Client: The target is a glycosyltransferase family 2 protein from Bacteroidota: MKKISVIVVSFNVKPYVEQCILSLRKALREIDSEVIVVDNCSTDGTAGYISSRYPDVKVLRNHVNCGFSKANNQAIRVSDSEYVLLLNPDTLVSEDAISGCLAFMDRQKDAGAVGLKMLQVDGVKAPESRRG

The starting design is a minibinder of 94 residues: MSEKLIKLIQIIFERLSQEDPKNEEDVYELVKQVLEEFNIPFVIEVAETEKGIHIILVRPPDEKSPLAIIAFRNKPRKEDEEEKKKTIIFIFRK

Where do they meet?

Consultant: The binder's fourth strand pairs with the target strand running from Tyr83 to Leu87. The binder's first helix lies against the target helix bearing Ser69 and Asn72, while its sheet covers target Cys101, Phe104 and Met105. All structures and outcomes here are computed predictions, untested by experiment.

Client: What happens on changing the binder's glutamine 10 to leucine?

Consultant: Gln10, in the first helix, touches target Ser69 and hydrogen bonds to Asn72. With leucine, predicted affinity is much higher, and this candidate becomes the parent sequence, the basis for further substitutions. Leu10 rests against target Asn72, Asn73 and Ile76, and binder Glu14 gains a hydrogen bond to target Ser69. Covering the nonpolar Ile76 probably outweighs the lost bond.

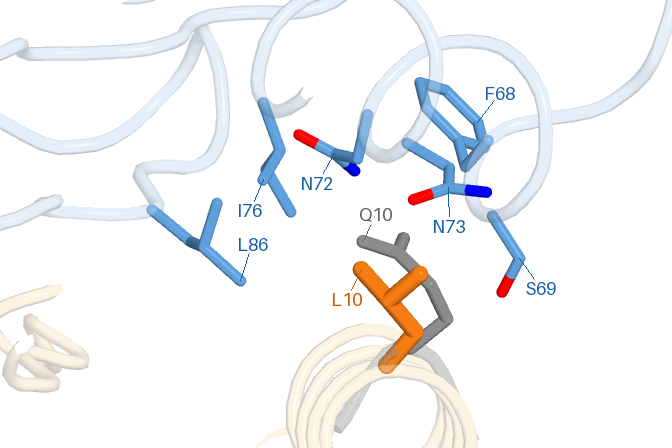
Glutamine 10 to leucine near target Ser69, Asn72, Asn73 and Ile76, with the old side chain gray, the new one orange and target residues blue. These views use one predicted model apiece and draw its polar contacts as dashes; a bond that most other predictions lack is treated as absent in the text.

Client: And phenylalanine 92 to leucine?

Consultant: Phe92, in the fourth strand, pairs its backbone with target Val84 and contacts Ile76, Val84 and Leu86. Predicted affinity is lower. Leucine keeps the pairing but misses Ile76, and the binder shifts, losing the hydrogen bond from its Arg93 to target Tyr83. That wider rearrangement may matter more than the missing ring.

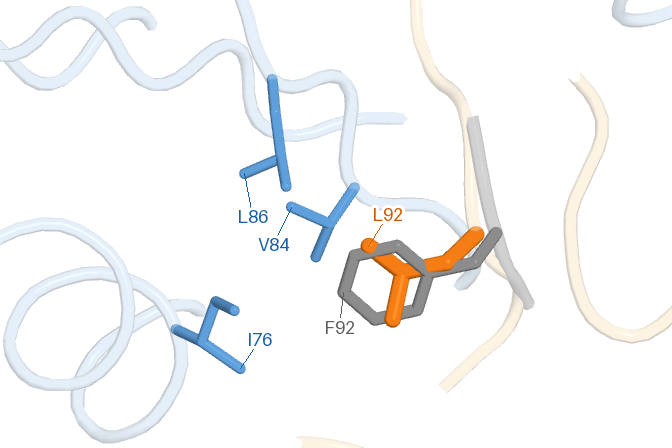
Phenylalanine 92 to leucine, with target Ile76, Val84 and Leu86.

Client: What about lysine 51 to valine?

Consultant: This loop lysine forms a salt bridge with target Asp96. The candidate has lower predicted affinity. Valine hardly reaches Asp96 and the binder moves, suggesting that the charge pair helps position the loop.

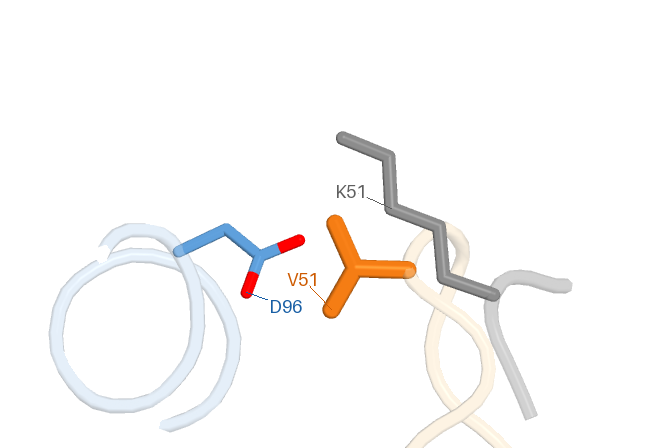
Lysine 51 to valine beside target Asp96.

Client: How does leucine 10 to phenylalanine fare?

Consultant: Leu10 sits against target Asn72, Asn73 and Ile76. Predicted affinity is much lower with the ring. Phe10 keeps those neighbours and adds target Ser69 and Leu86, so more contact need not mean a better fit. It may be too bulky between the helices.

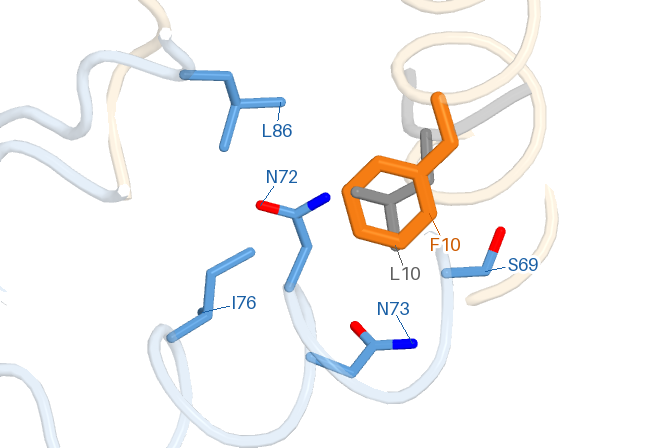
Leucine 10 to phenylalanine among target Ser69, Asn72, Asn73, Ile76 and Leu86.

Client: And leucine 10 to methionine?

Consultant: This replaces the same leucine against the target helix, and predicted affinity is again far lower. Met10 touches target Asn72, Asn73 and Leu86 but leaves Ile76 as the binder shifts. Leucine's compact, branched shape seems to matter beyond its being nonpolar.

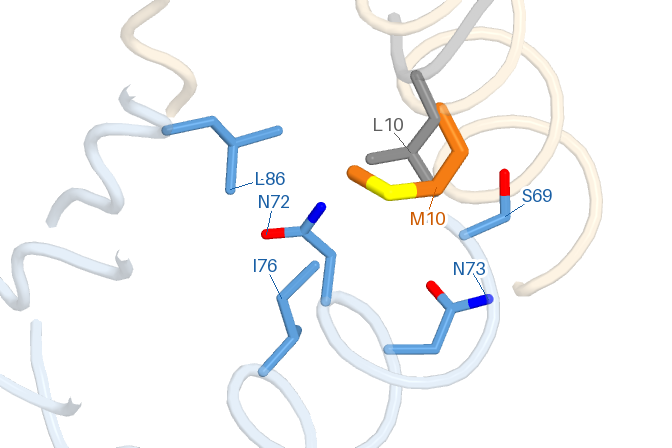
Leucine 10 to methionine near target Asn72, Asn73, Ile76 and Leu86.

Client: What if isoleucine 89 to valine comes with lysine 94 to alanine?

Consultant: Ile89, in the fourth strand, contacts target Leu85 and Leu87. The terminal Lys94 hydrogen bonds to target Ile76, Ser79 and Glu82 and lies along Val84. Together the substitutions give lower predicted affinity. Val89 retains only Leu85, and Ala94 only the backbone bond to Glu82. Either shortening could be responsible.

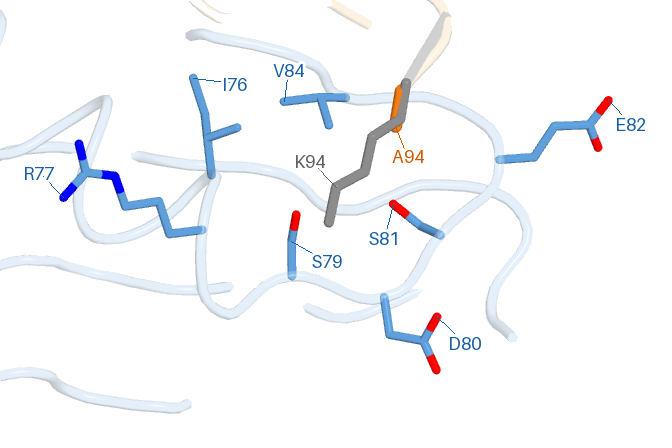
Lysine 94 to alanine, with target Ile76, Ser79, Glu82 and Val84.

Client: What does glutamate 48 to aspartate do?

Consultant: Glu48, in the first strand, has no lasting contact with the target. Predicted affinity is about the same, so the parent sequence stays. The binder shifts, but aspartate also finds no steady partner, which probably explains the indifference.

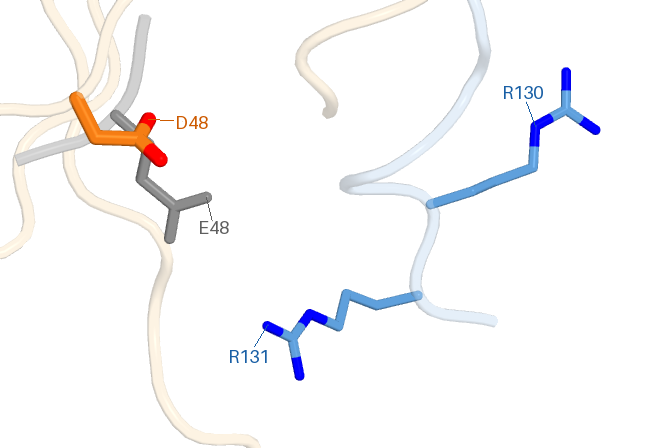
Glutamate 48 to aspartate, with target Arg130 and Arg131.

Client: How about isoleucine 6 to leucine with arginine 73 to glutamine?

Consultant: Ile6, in the first helix, only grazes target Asn73 and Ile76, while the loop residue Arg73 forms a salt bridge with target Asp96. Predicted affinity is much higher, and both substitutions join Leu10 in the parent sequence. Leu6 settles against Ile76, and Gln73 hydrogen bonds to target Ser94 and the backbone of Leu92 and Ser94. The repositioned binder also gains a salt bridge from its Glu50 to target Arg107. Closer helix packing and an amide suited to backbone bonding could both help, but their shares cannot be separated.

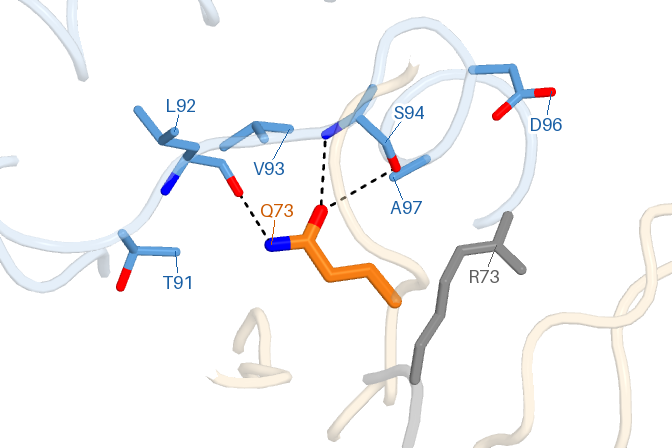
Arginine 73 to glutamine near target Leu92, Ser94 and Asp96.

Client: What follows from leucine 6 to phenylalanine plus alanine 71 to serine?

Consultant: Leu6 contacts target Ile76, and Ala71, in the third strand, just brushes target Cys101. This pair has much lower predicted affinity. Phe6 adds target Asn73 and Ser71 still brushes Cys101, but binder Phe90 and Ile91 lose their packing against target Leu86 and Met105, respectively. The ring may displace the binder, or the hydroxyl may suit its surroundings poorly.

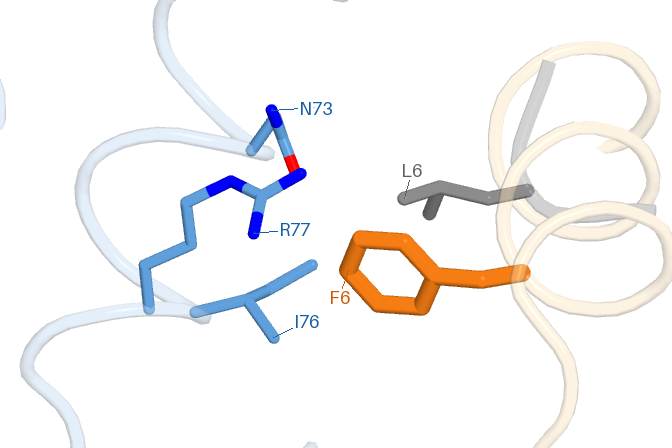
Leucine 6 to phenylalanine beside target Asn73, Ile76 and Arg77.

Client: And threonine 87 to alanine?

Consultant: Thr87, in the loop before the fourth strand, makes only glancing contact with target Thr91 and Leu92. Predicted affinity comes out lower. Alanine's contacts are equally faint and do not explain this. The effect may be indirect, since the salt bridge from binder Glu3 to target Arg77 disappears, as does contact between binder Ile53 and target Ala97.

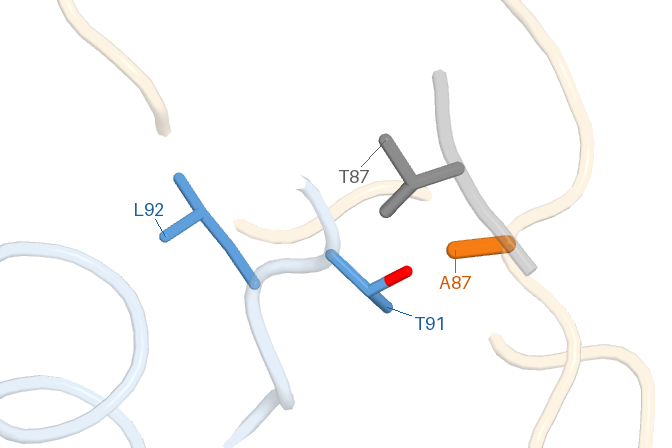
Threonine 87 to alanine near target Thr91 and Leu92.

Client: What about phenylalanine 92 to serine?

Consultant: Phe92 still lies against target Ile76, Val84 and Leu86. Predicted affinity is essentially unchanged, and the parent sequence keeps phenylalanine. Serine retains only the backbone bond to Val84, suggesting that the ring is dispensable in this parent sequence.

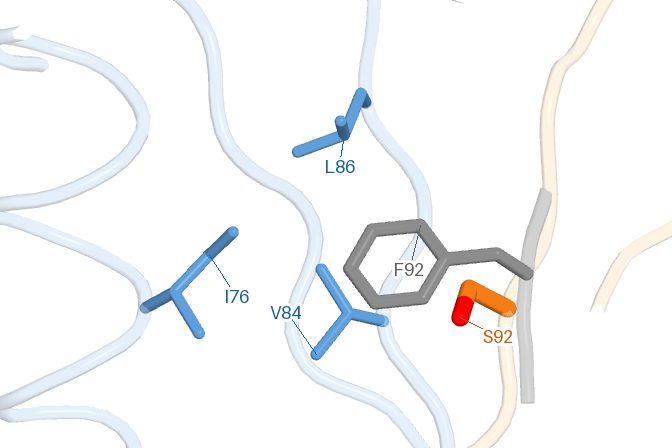
Phenylalanine 92 to serine, with target Ile76, Val84 and Leu86.

Client: And phenylalanine 92 to tryptophan?

Consultant: The starting contacts are the same, and here predicted affinity is lower. Trp92 preserves them all, but binder Ile91 loses target Met105, and binder Lys51 sits less closely against target Asp96. The larger ring may disturb the fit elsewhere.

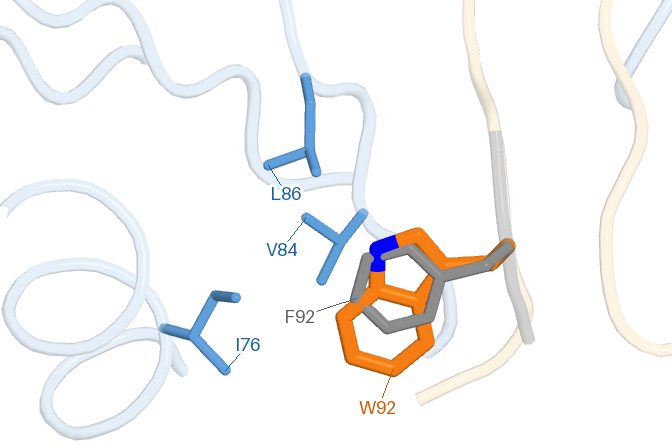
Phenylalanine 92 to tryptophan near target Ile76, Val84 and Leu86, with the old binder overlaid on the new pose.

Client: How does phenylalanine 92 to methionine compare?

Consultant: Replacing the ring on that same nonpolar patch leaves predicted affinity about level, and the substitution is not kept. Met92 touches only target Val84 and keeps the backbone bond. Neither size nor contacts at this position explain why serine and methionine are tolerated while leucine, in an earlier parent sequence, is not.

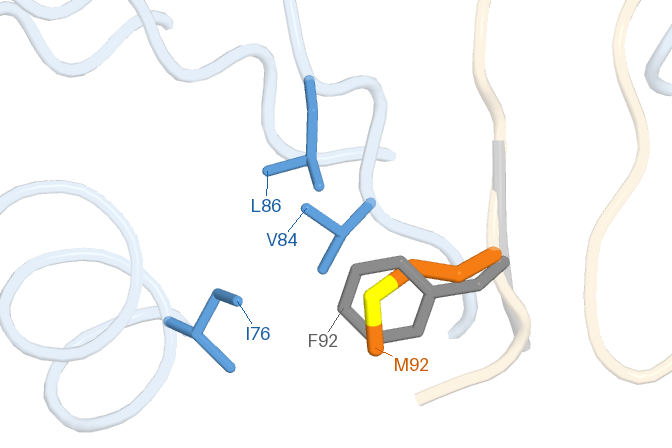
Phenylalanine 92 to methionine beside target Ile76, Val84 and Leu86.

Client: What happens with phenylalanine 90 to histidine?

Consultant: Phe90, in the fourth strand, meets target Leu86 through both packing and a backbone hydrogen bond. Predicted affinity is far lower. The binder cannot be placed reliably, so its new contacts are unknown. A smaller, more polar ring plausibly undermines the nonpolar packing that supports the strand pairing.

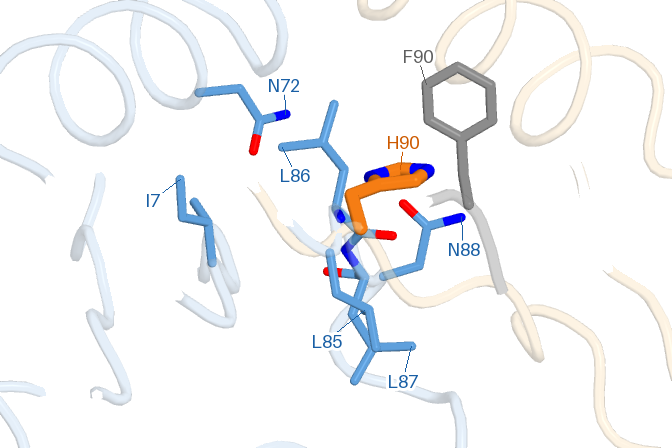
Phenylalanine 90 to histidine near target Asn72 and Leu86, with the candidate overlaid on the earlier pose.

Client: And serine 65 to arginine?

Consultant: Ser65 sits in a loop against target Lys109. There is little change in predicted affinity, so serine stays. Arg65 gains a salt bridge to target Glu82 and a hydrogen bond to Tyr83, but brings its positive charge close to Lys109. Attraction and repulsion may cancel.

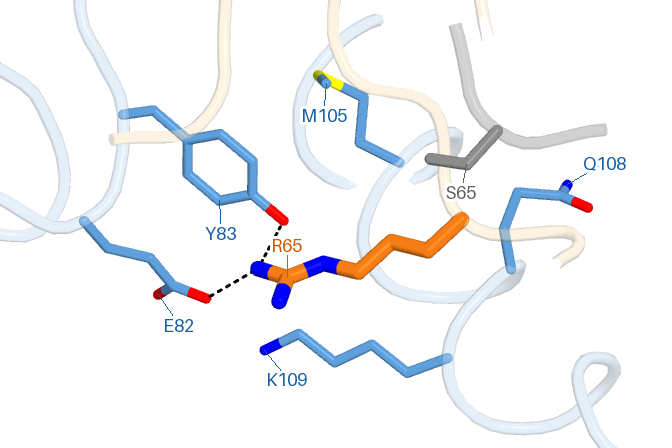
Serine 65 to arginine among target Glu82, Tyr83 and Lys109.

Client: What about its neighbour, lysine 64 to methionine?

Consultant: Lys64 touches target Gly112. Methionine gives lower predicted affinity. It contacts target Ala113 instead, and binder Gln73 loses a hydrogen bond to target Ser94. This loop may prefer a polar residue, though the local contacts offer little explanation.

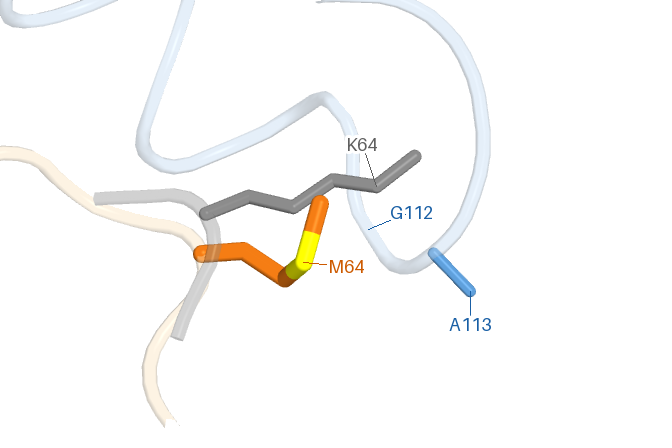
Lysine 64 to methionine near target Gly112 and Ala113, with the old binder overlaid on the new pose.

Client: How do phenylalanine 13 to tyrosine and phenylalanine 92 to aspartate do together?

Consultant: Phe13, in the first helix, contacts target Leu86 and Leu87, while Phe92 covers target Ile76, Val84 and Leu86. Predicted affinity is much lower, and no trustworthy arrangement of the complex emerges. Burying a hydroxyl or a charge against nonpolar residues is usually costly, so either substitution, or both, could be the cause.

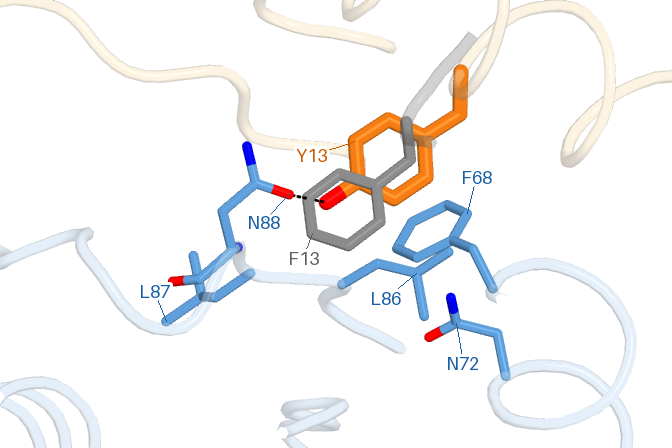
Phenylalanine 13 to tyrosine near target Phe68, Leu86, Leu87 and Asn88.

Client: And proline 76 to leucine?

Consultant: The binder's Pro76, in a loop, scarcely meets target Leu92. Predicted affinity is lower for this candidate. Leucine reaches target Ser94, and binder Ala47 picks up target Leu116, gains that do not account for the result. Proline's rigidity may help hold the loop that carries binder Gln73.

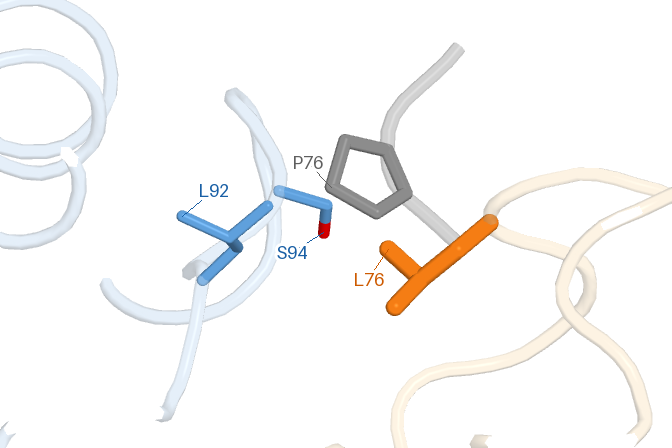
Proline 76 to leucine near target Leu92 and Ser94, with the old binder overlaid on the new pose.

Client: Which design comes out best overall?

Consultant: It carries glutamine 10 to leucine, isoleucine 6 to leucine and arginine 73 to glutamine. Its interface is modelled with confidence, and its predicted affinity is much higher than the starting design's. The sequence is: MSEKLLKLILIIFERLSQEDPKNEEDVYELVKQVLEEFNIPFVIEVAETEKGIHIILVRPPDEKSPLAIIAFQNKPRKEDEEEKKKTIIFIFRK

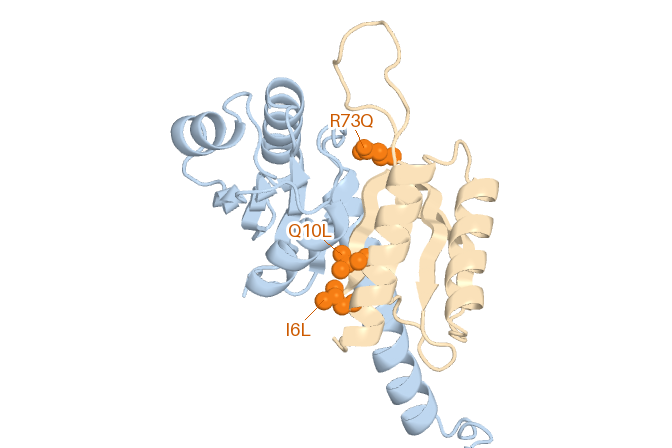
The whole final complex, with the target pale blue, the binder pale orange and side chains that differ from the start as orange spheres.

Client: So what does this target want from a binder?

Consultant: The predictions favor a binder strand paired with target Val84 and Leu86 and surrounded by nonpolar side chains. Binder Phe90 appears central, while position 92 keeps its backbone bond with serine or methionine at no clear cost. Binder Phe13, Ile89 and Ile91 pack around the pairing, Lys94 ties down its end, and Ile55, Leu57 and Ile69 cover the target helix around Phe104, although none of these is varied alone.

Against target Ile76, they favor leucine at binder position 10, the clearest single gain. Leu6 and the hydrogen bonding Gln73 are favored as a pair, and a positive Lys51 suits target Asp96. Binder Lys64, Pro76 and Thr87 are worth keeping despite their modest contacts.

The predictions argue against phenylalanine or methionine at binder position 10, histidine at 90, and leucine or tryptophan at 92. They also disfavor the pairs Phe6 with Ser71, Val89 with Ala94, and Tyr13 with Asp92. Overall, they favor side chains shaped to fit, and discourage added bulk between the helices or added polarity at the centre of the paired strand.